Biochemist: A tryptophan on one of the target's strands stands out at this site. The target is acylphosphatase from Lachnospiraceae, and the binder is a 91-residue minibinder.

Target: MANRKLIRQHMKITGRVQGVGFRYRARYAASNLGVTGWVKNEWDGSVALEAQGTIDQIDQMLKLINQSPYIQITWIDRKEVEISTCDTDFHIR

Starting binder: GPVPATLPGGIRAGYAPAGDGRLKINVFLPSKDIVFVSVPLVDPRDPKHVDASNMEVRAESPATEEELRRIAREVERIFRRLGIRGVYLGQ

Backbone model:
């Protein structure tokens, strides 16, 4: 029951994460899982990812992203943020 | 940024204090799974002194009880290797 609660998380993801297909893989995973939100490259080389879904959907999205042999995550800072009713899909910013 | 650590068995970790008075630890397992640990600091100015009775652990994938016990043992090993002291305030 608790795993069906809709949440939204903001994540700052550090590592070898830009120029390696991260954003496209994130969009593909989100579409498969029904996760809404957005992904963006940051100036400091990190990726910002906001994801809205159940906690299990968000964790599965991260797992699918991390299966890439070209992506090497070294840190994820993740925190809950307010639900957004404006996001109807998942897009690259 | 987060302080990295390399641990036996091909385990990598990073840790950093969060702005909410908690220490966050990411544990990168050889399987490529990530374990997320969040634990209150006894004092926000000392990132190596934690309230272990209120530690939260979440594996990236659904896990069996046996897998969760294994993960908890690895977290304890991480604390020892990083010099993180635990206090059990619930006793």
């Amino acid at each position: 029951m608790a795993n069906r609660k809709l949440i939204r998380q903001h994540m700052k993801i550090t590592g070898r994460v830009q120029g390696v297909g991260f954003r496209y893989r994130a969009r593909y995973a989100a579409s498969n899982l029904g996760v809404t939100g957005w992904v963006k490259n940051e100036w400091d080389g990190s990726v910002a990812l906001e994801a809205q879904g159940t906690i299990d959907q968000i964790d599965q999205m991260l797992k699918l992203i991390n299966q890439s042999p070209y992506i090497q995550i070294t840190w994820i800072d993740r925190k809950e943020v307010e639900i957004s009713t404006c996001d109807t899909d998942f897009h690259i910013r | 940024g987060p302080v990295p650590a390399t641990l036996p068995g091909g385990i990598r970790a990073g840790y950093a204090p969060a702005g909410d008075g908690r220490l966050k630890i990411n544990v990168f397992l050889p399987s490529k799974d990530i374990v997320f640990v969040s634990v209150p600091l006894v004092d926000p100015r000392d990132p190596k002194h934690v309230d272990a009775s209120n530690m939260e652990v979440r594996a990236e994938s659904p896990a069996t009880e046996e897998e969760l016990r294994r993960i908890a043992r690895e977290v304890e090993r991480i604390f020892r290797r990083l010099g993180i002291r635990g206090v059990y305030l619930g006793q």

Structural biologist: The structures and binding effects we discuss are all predicted, not measured. Each variant is made from, and compared with, the best binder so far, which I call the template.

Biochemist: Is the variant with K to R at position 24 and E to T at position 60 predicted to bind more strongly?

Structural biologist: Yes, far more strongly, and it becomes the template. Binder R24 still lies against target W75 but loses lysine's salt bridge to D77 and hydrogen bond to the R78 backbone. Binder loop residue 60 shifts from target L62 and K63 to D59. Removing a negative charge near that aspartate may help, though the two substitutions are not separated here.

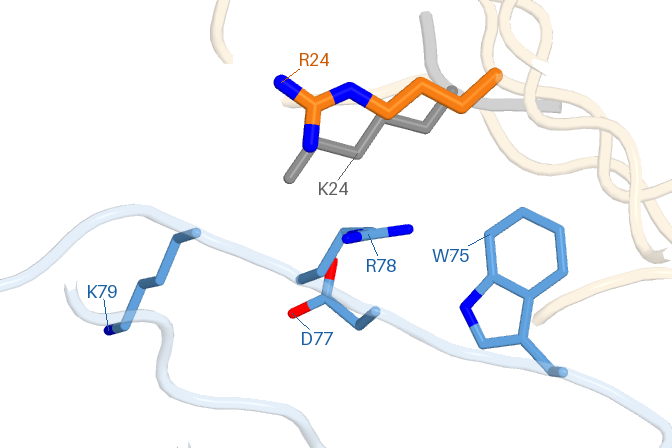
K to R at position 24, with the old side chain gray, the new one orange, and target W75, D77, R78 and K79 blue. Each close-up shows one of several predicted models, with close polar atoms joined by dashes; only those that persist from model to model count as bonds in the text.

Biochemist: Where does P to L at position 2 with F to W at position 36 land relative to the template?

Structural biologist: Below it in predicted binding, so neither is kept. Binder residue 2 touches target W75 either way. Binder W36 keeps target L62 and R78 but trades I76 for D59, so the larger ring may fit this hydrophobic patch less well.

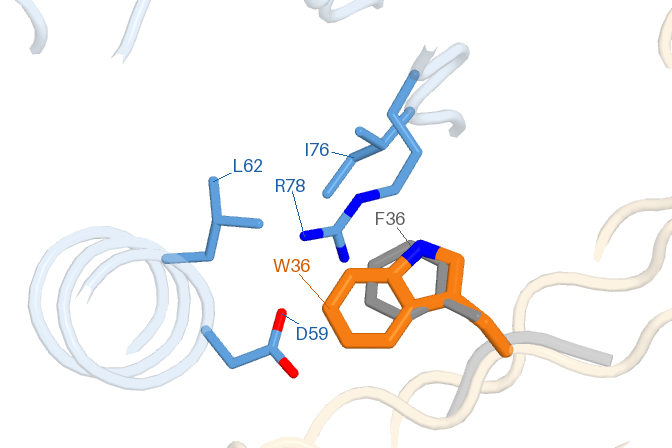
F to W at position 36, with target D59, L62, I76 and R78.

Biochemist: What happens with F to N at position 28 and R to I at position 58?

Structural biologist: Predicted binding gets far weaker, and the template stays. There, binder F28 covers target I73 and T74, while binder R58 rests on target I55 and forms salt bridges with D56 and D59. The variant cannot be placed reliably, so I can only infer that losing the ring, the charge or both is costly.

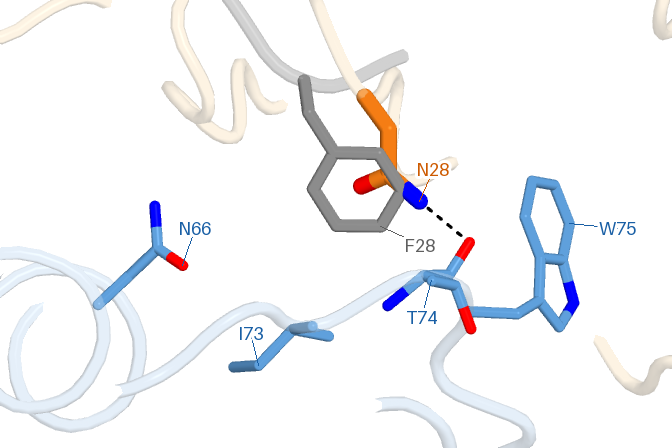
F to N at position 28, with target N66, I73, T74 and W75.

Biochemist: Assess whether G to A at position 14 with A to L at position 59 damages binding.

Structural biologist: It doesn't; modelled binding improves, and both are carried forward. Binder G14 only grazes target W75, whereas alanine's methyl group sits against it. Binder residue 59 has marginal contact with target D59 before and after. Fuller packing around the tryptophan is a plausible reason, though leucine may contribute.

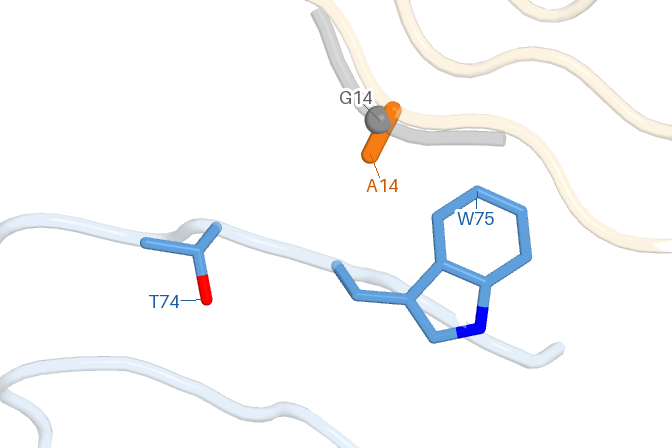
G to A at position 14, with target T74 and W75.

Biochemist: After R to V at position 12 and A to L at position 16, does it bind more or less avidly?

Structural biologist: Less avidly, the prediction suggests, so both are dropped. Binder V12 cannot supply arginine's hydrogen bond to the target I73 backbone, while binder L16 meets target W75 as alanine does. Either substitution could be responsible.

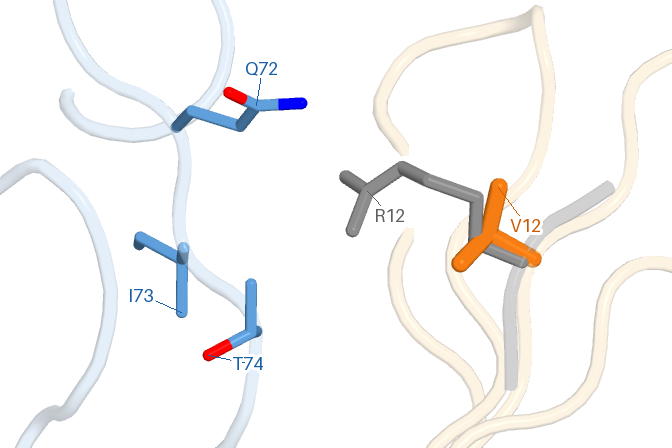
R to V at position 12, with target Q72, I73 and T74.

Biochemist: Is A to S at position 16 with I to Y at position 34 predicted to strengthen binding?

Structural biologist: No, it appears far weaker, and the template stands. Binder S16 stays on target W75. Binder I34 touches only target N66, whereas tyrosine also hydrogen bonds to it and reaches L62, I73 and I76. The added contacts don't explain the drop; crowding by tyrosine or a polar serine against the tryptophan might.

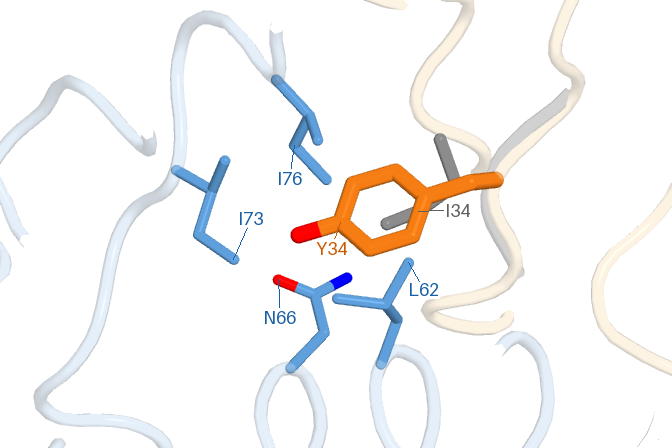
I to Y at position 34, with target L62, N66, I73 and I76.

Biochemist: Where does R to L at position 12 with K to A at position 32 land?

Structural biologist: On par in the predictions, so the template is unchanged. Binder L12 loses the bond to target I73 and just brushes Q72, so that bond seems dispensable. Binder A32 keeps lysine's contacts with target N66 and Q67, including a hydrogen bond to N66 from its own backbone.

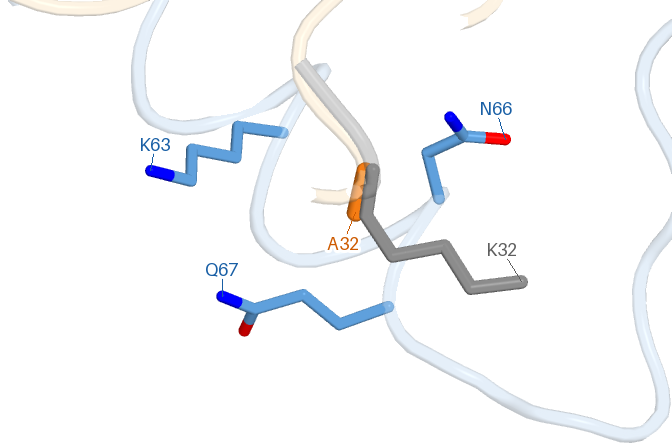
K to A at position 32, with target K63, N66 and Q67.

Biochemist: What happens if we go with R to K at position 12 and R to M at position 24?

Structural biologist: Nothing really; computed binding is roughly unchanged, and neither is kept. Binder K12 makes no lasting target contact. Binder M24 leans on target W75 as arginine does, suggesting that the long side chain matters more there than its charge.

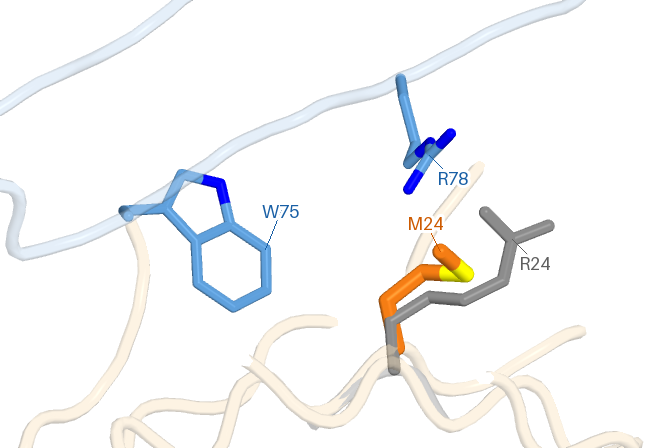
R to M at position 24, with target W75 and R78.

Biochemist: Assess whether I to L at position 25 with G to V at position 86 damages binding.

Structural biologist: It doesn't; predicted binding improves, and this is the new template. Binder residue 25 hardly reaches target W75 in either form, and residue 86 has no persistent target contact, so the interface doesn't explain the gain. Both lie in strands, where valine is generally more comfortable than glycine, so the fold may benefit.

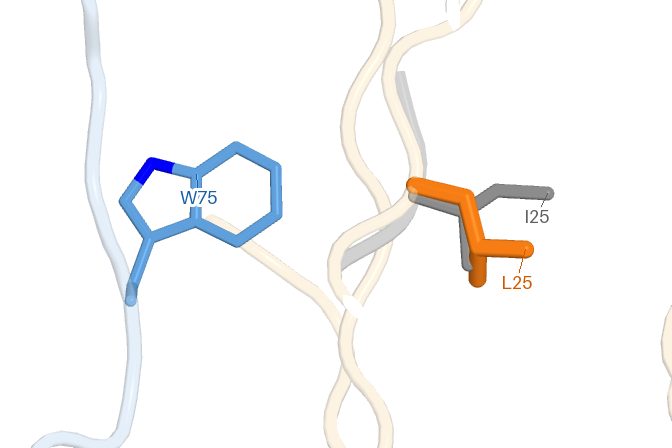
I to L at position 25, with target W75.

Biochemist: After L to I at position 59 and G to N at position 90, is binding tighter or looser?

Structural biologist: Apparently neither, as modelled, so we keep the template. Binder residue 59 still only skims target D59, and loop residue 90 has no regular target partner either way.

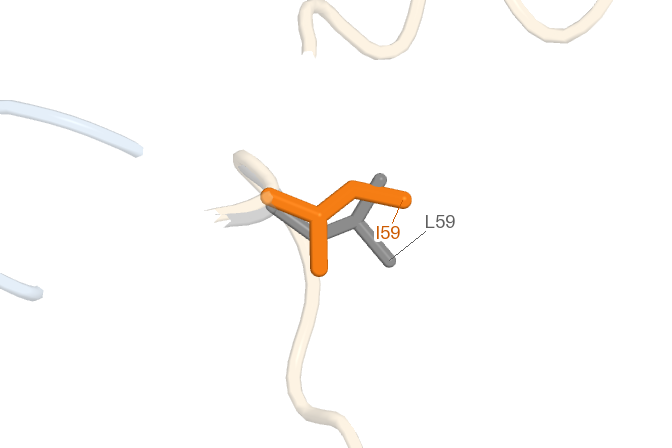
L to I at binder position 59, with no target residue near enough to draw.

Biochemist: Is A to T at position 18 with R to K at position 24 predicted to bind more strongly?

Structural biologist: No, it appears comparable and is not adopted. Binder residue 18 stays off the interface. Binder K24 keeps target W75 and regains the D77 salt bridge and R78 backbone bond, with no evident benefit. That hints that position 60 accounts for the first variant's gain.

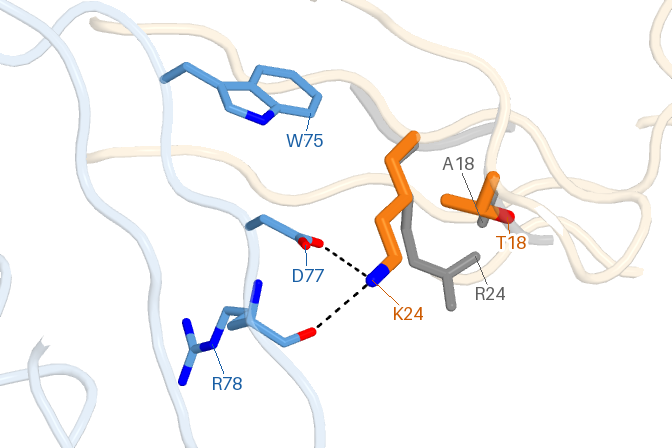
R to K at position 24 and A to T at position 18, with target W75, D77 and R78.

Biochemist: Where does K to G at position 32 with S to T at position 61 land?

Structural biologist: Level with the template in predicted binding, so neither carries over. Binder G32 loses the packing against target N66 and Q67 but keeps its backbone bond to N66, and the backbone of binder S31 gains one to target Q67. Binder T61, which shares serine's hydroxyl, still hydrogen bonds to target K63.

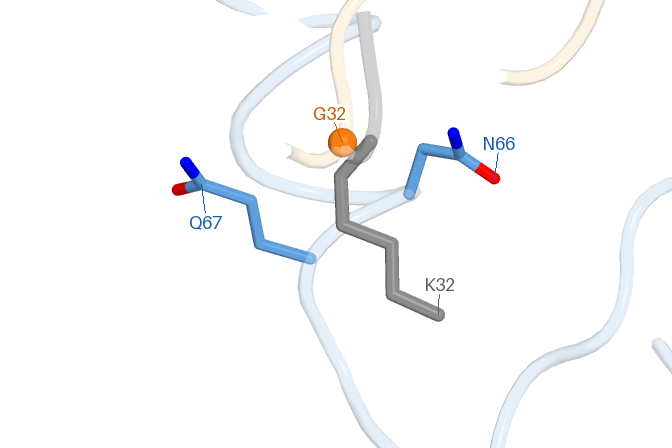
K to G at position 32, with target N66 and Q67.

Biochemist: What happens with P to V at position 2 and A to K at position 16?

Structural biologist: Expected binding is about the same, and the template stays. Both binder positions still touch target W75. Since lysine is accommodated at 16, size alone is unlikely to explain the earlier leucine result.

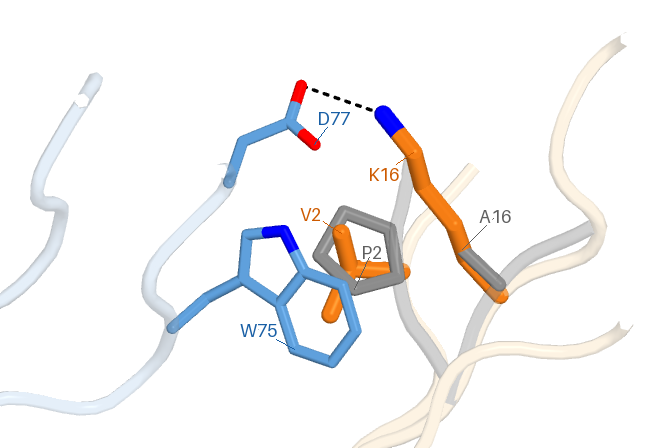
A to K at position 16 and P to V at position 2, with target W75 and D77.

Biochemist: Assess whether D to E at position 20 with R to E at position 81 damages binding.

Structural biologist: It doesn't; predicted binding is stable, and the template is retained. Neither binder loop residue 20 nor helix residue 81 engages the target, before or after. Binder R24 picks up a salt bridge to target D77, again without apparent reward.

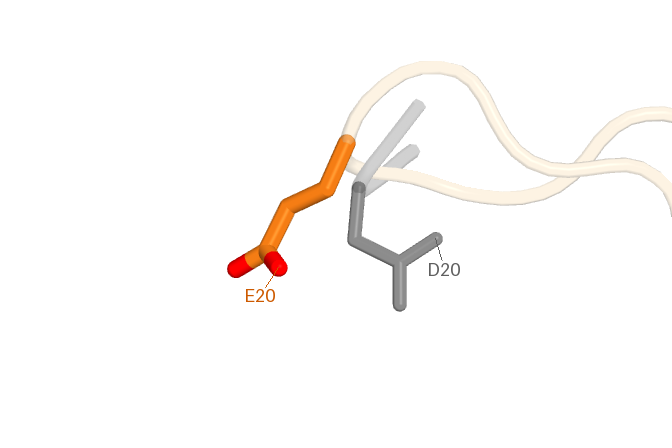
D to E at binder position 20, with no target residue near enough to draw.

Biochemist: After D to E at position 20 together with L to I at position 59, does it bind more or less avidly?

Structural biologist: Apparently neither; computed binding looks unchanged, so the template holds. Binder residue 20 remains off the interface and residue 59 at the fringe of target D59, as suits two conservative substitutions.

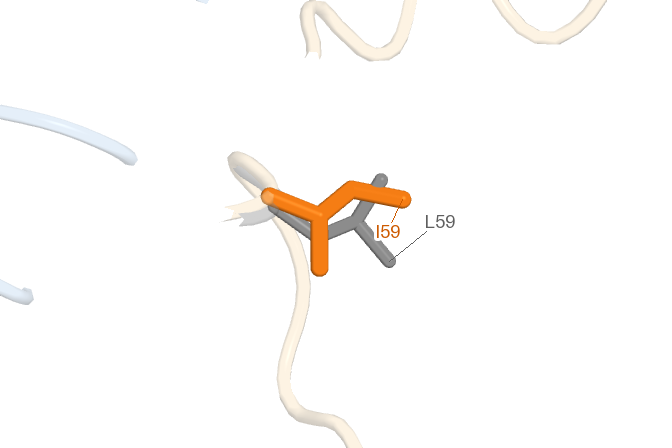
L to I at binder position 59, with no target residue in drawing range.

Biochemist: Is R to T at position 12 with T to K at position 60 predicted to bind more strongly?

Structural biologist: No, it appears weaker and is set aside. Binder T12 gives up arginine's contacts with target Q72 and I73. Binder K60 scarcely meets target D59, where threonine packs, and binder S61 loses its bond to target K63. The loop may be disturbed. Alternatively, position 12 may dislike beta branching: valine and threonine occur in losing variants, leucine and lysine in neutral ones.

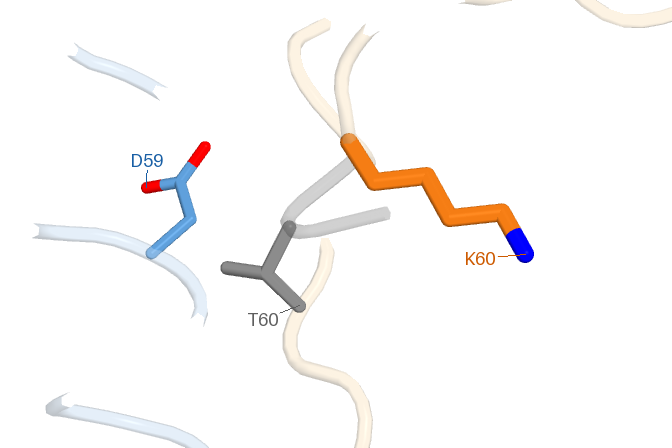
T to K at position 60, with target D59 and the old binder laid onto the new pose.

Biochemist: Which design is best overall?

Structural biologist: The current template, predicted to bind far better than the start, with a confidently modelled interface. It carries G to A at position 14, K to R at 24, I to L at 25, A to L at 59, E to T at 60 and G to V at 86.

Final binder: GPVPATLPGGIRAAYAPAGDGRLRLNVFLPSKDIVFVSVPLVDPRDPKHVDASNMEVRLTSPATEEELRRIAREVERIFRRLGIRVVYLGQ

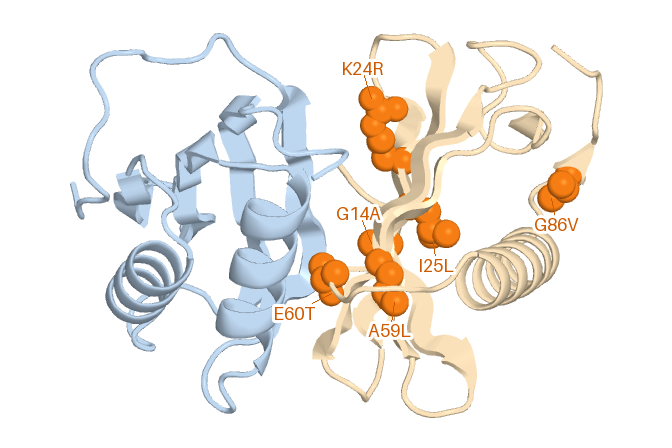
The final complex, with the target pale blue, the binder pale orange, and side chains that differ from the start as orange spheres.

Biochemist: So what does this target want from a binder?

Structural biologist: The predictions favor surrounding target W75 with binder P2, A14, A16, R24 and N26, which also hydrogen bonds to the target I76 backbone. Alanine seems preferable to glycine at 14, and a long side chain, charged or not, serves at 24. Binder F28 and F36 cover the hydrophobic surface around target I73, I76 and L62. Along the target helix, binder R58 pairs with D56 and D59, a small neutral T60 sits against D59, and binder D33 and S61 offer an acid and a hydroxyl to target K63. Binder residue 32 reaches target N66 through its backbone and tolerates small replacements.

Because the substitutions come in pairs, the warnings are tentative. The predictions disfavor losing binder F28 and R58 together, and variants with larger aromatics at 34 or 36, serine or leucine at 16, beta branching at 12, or lysine at 60.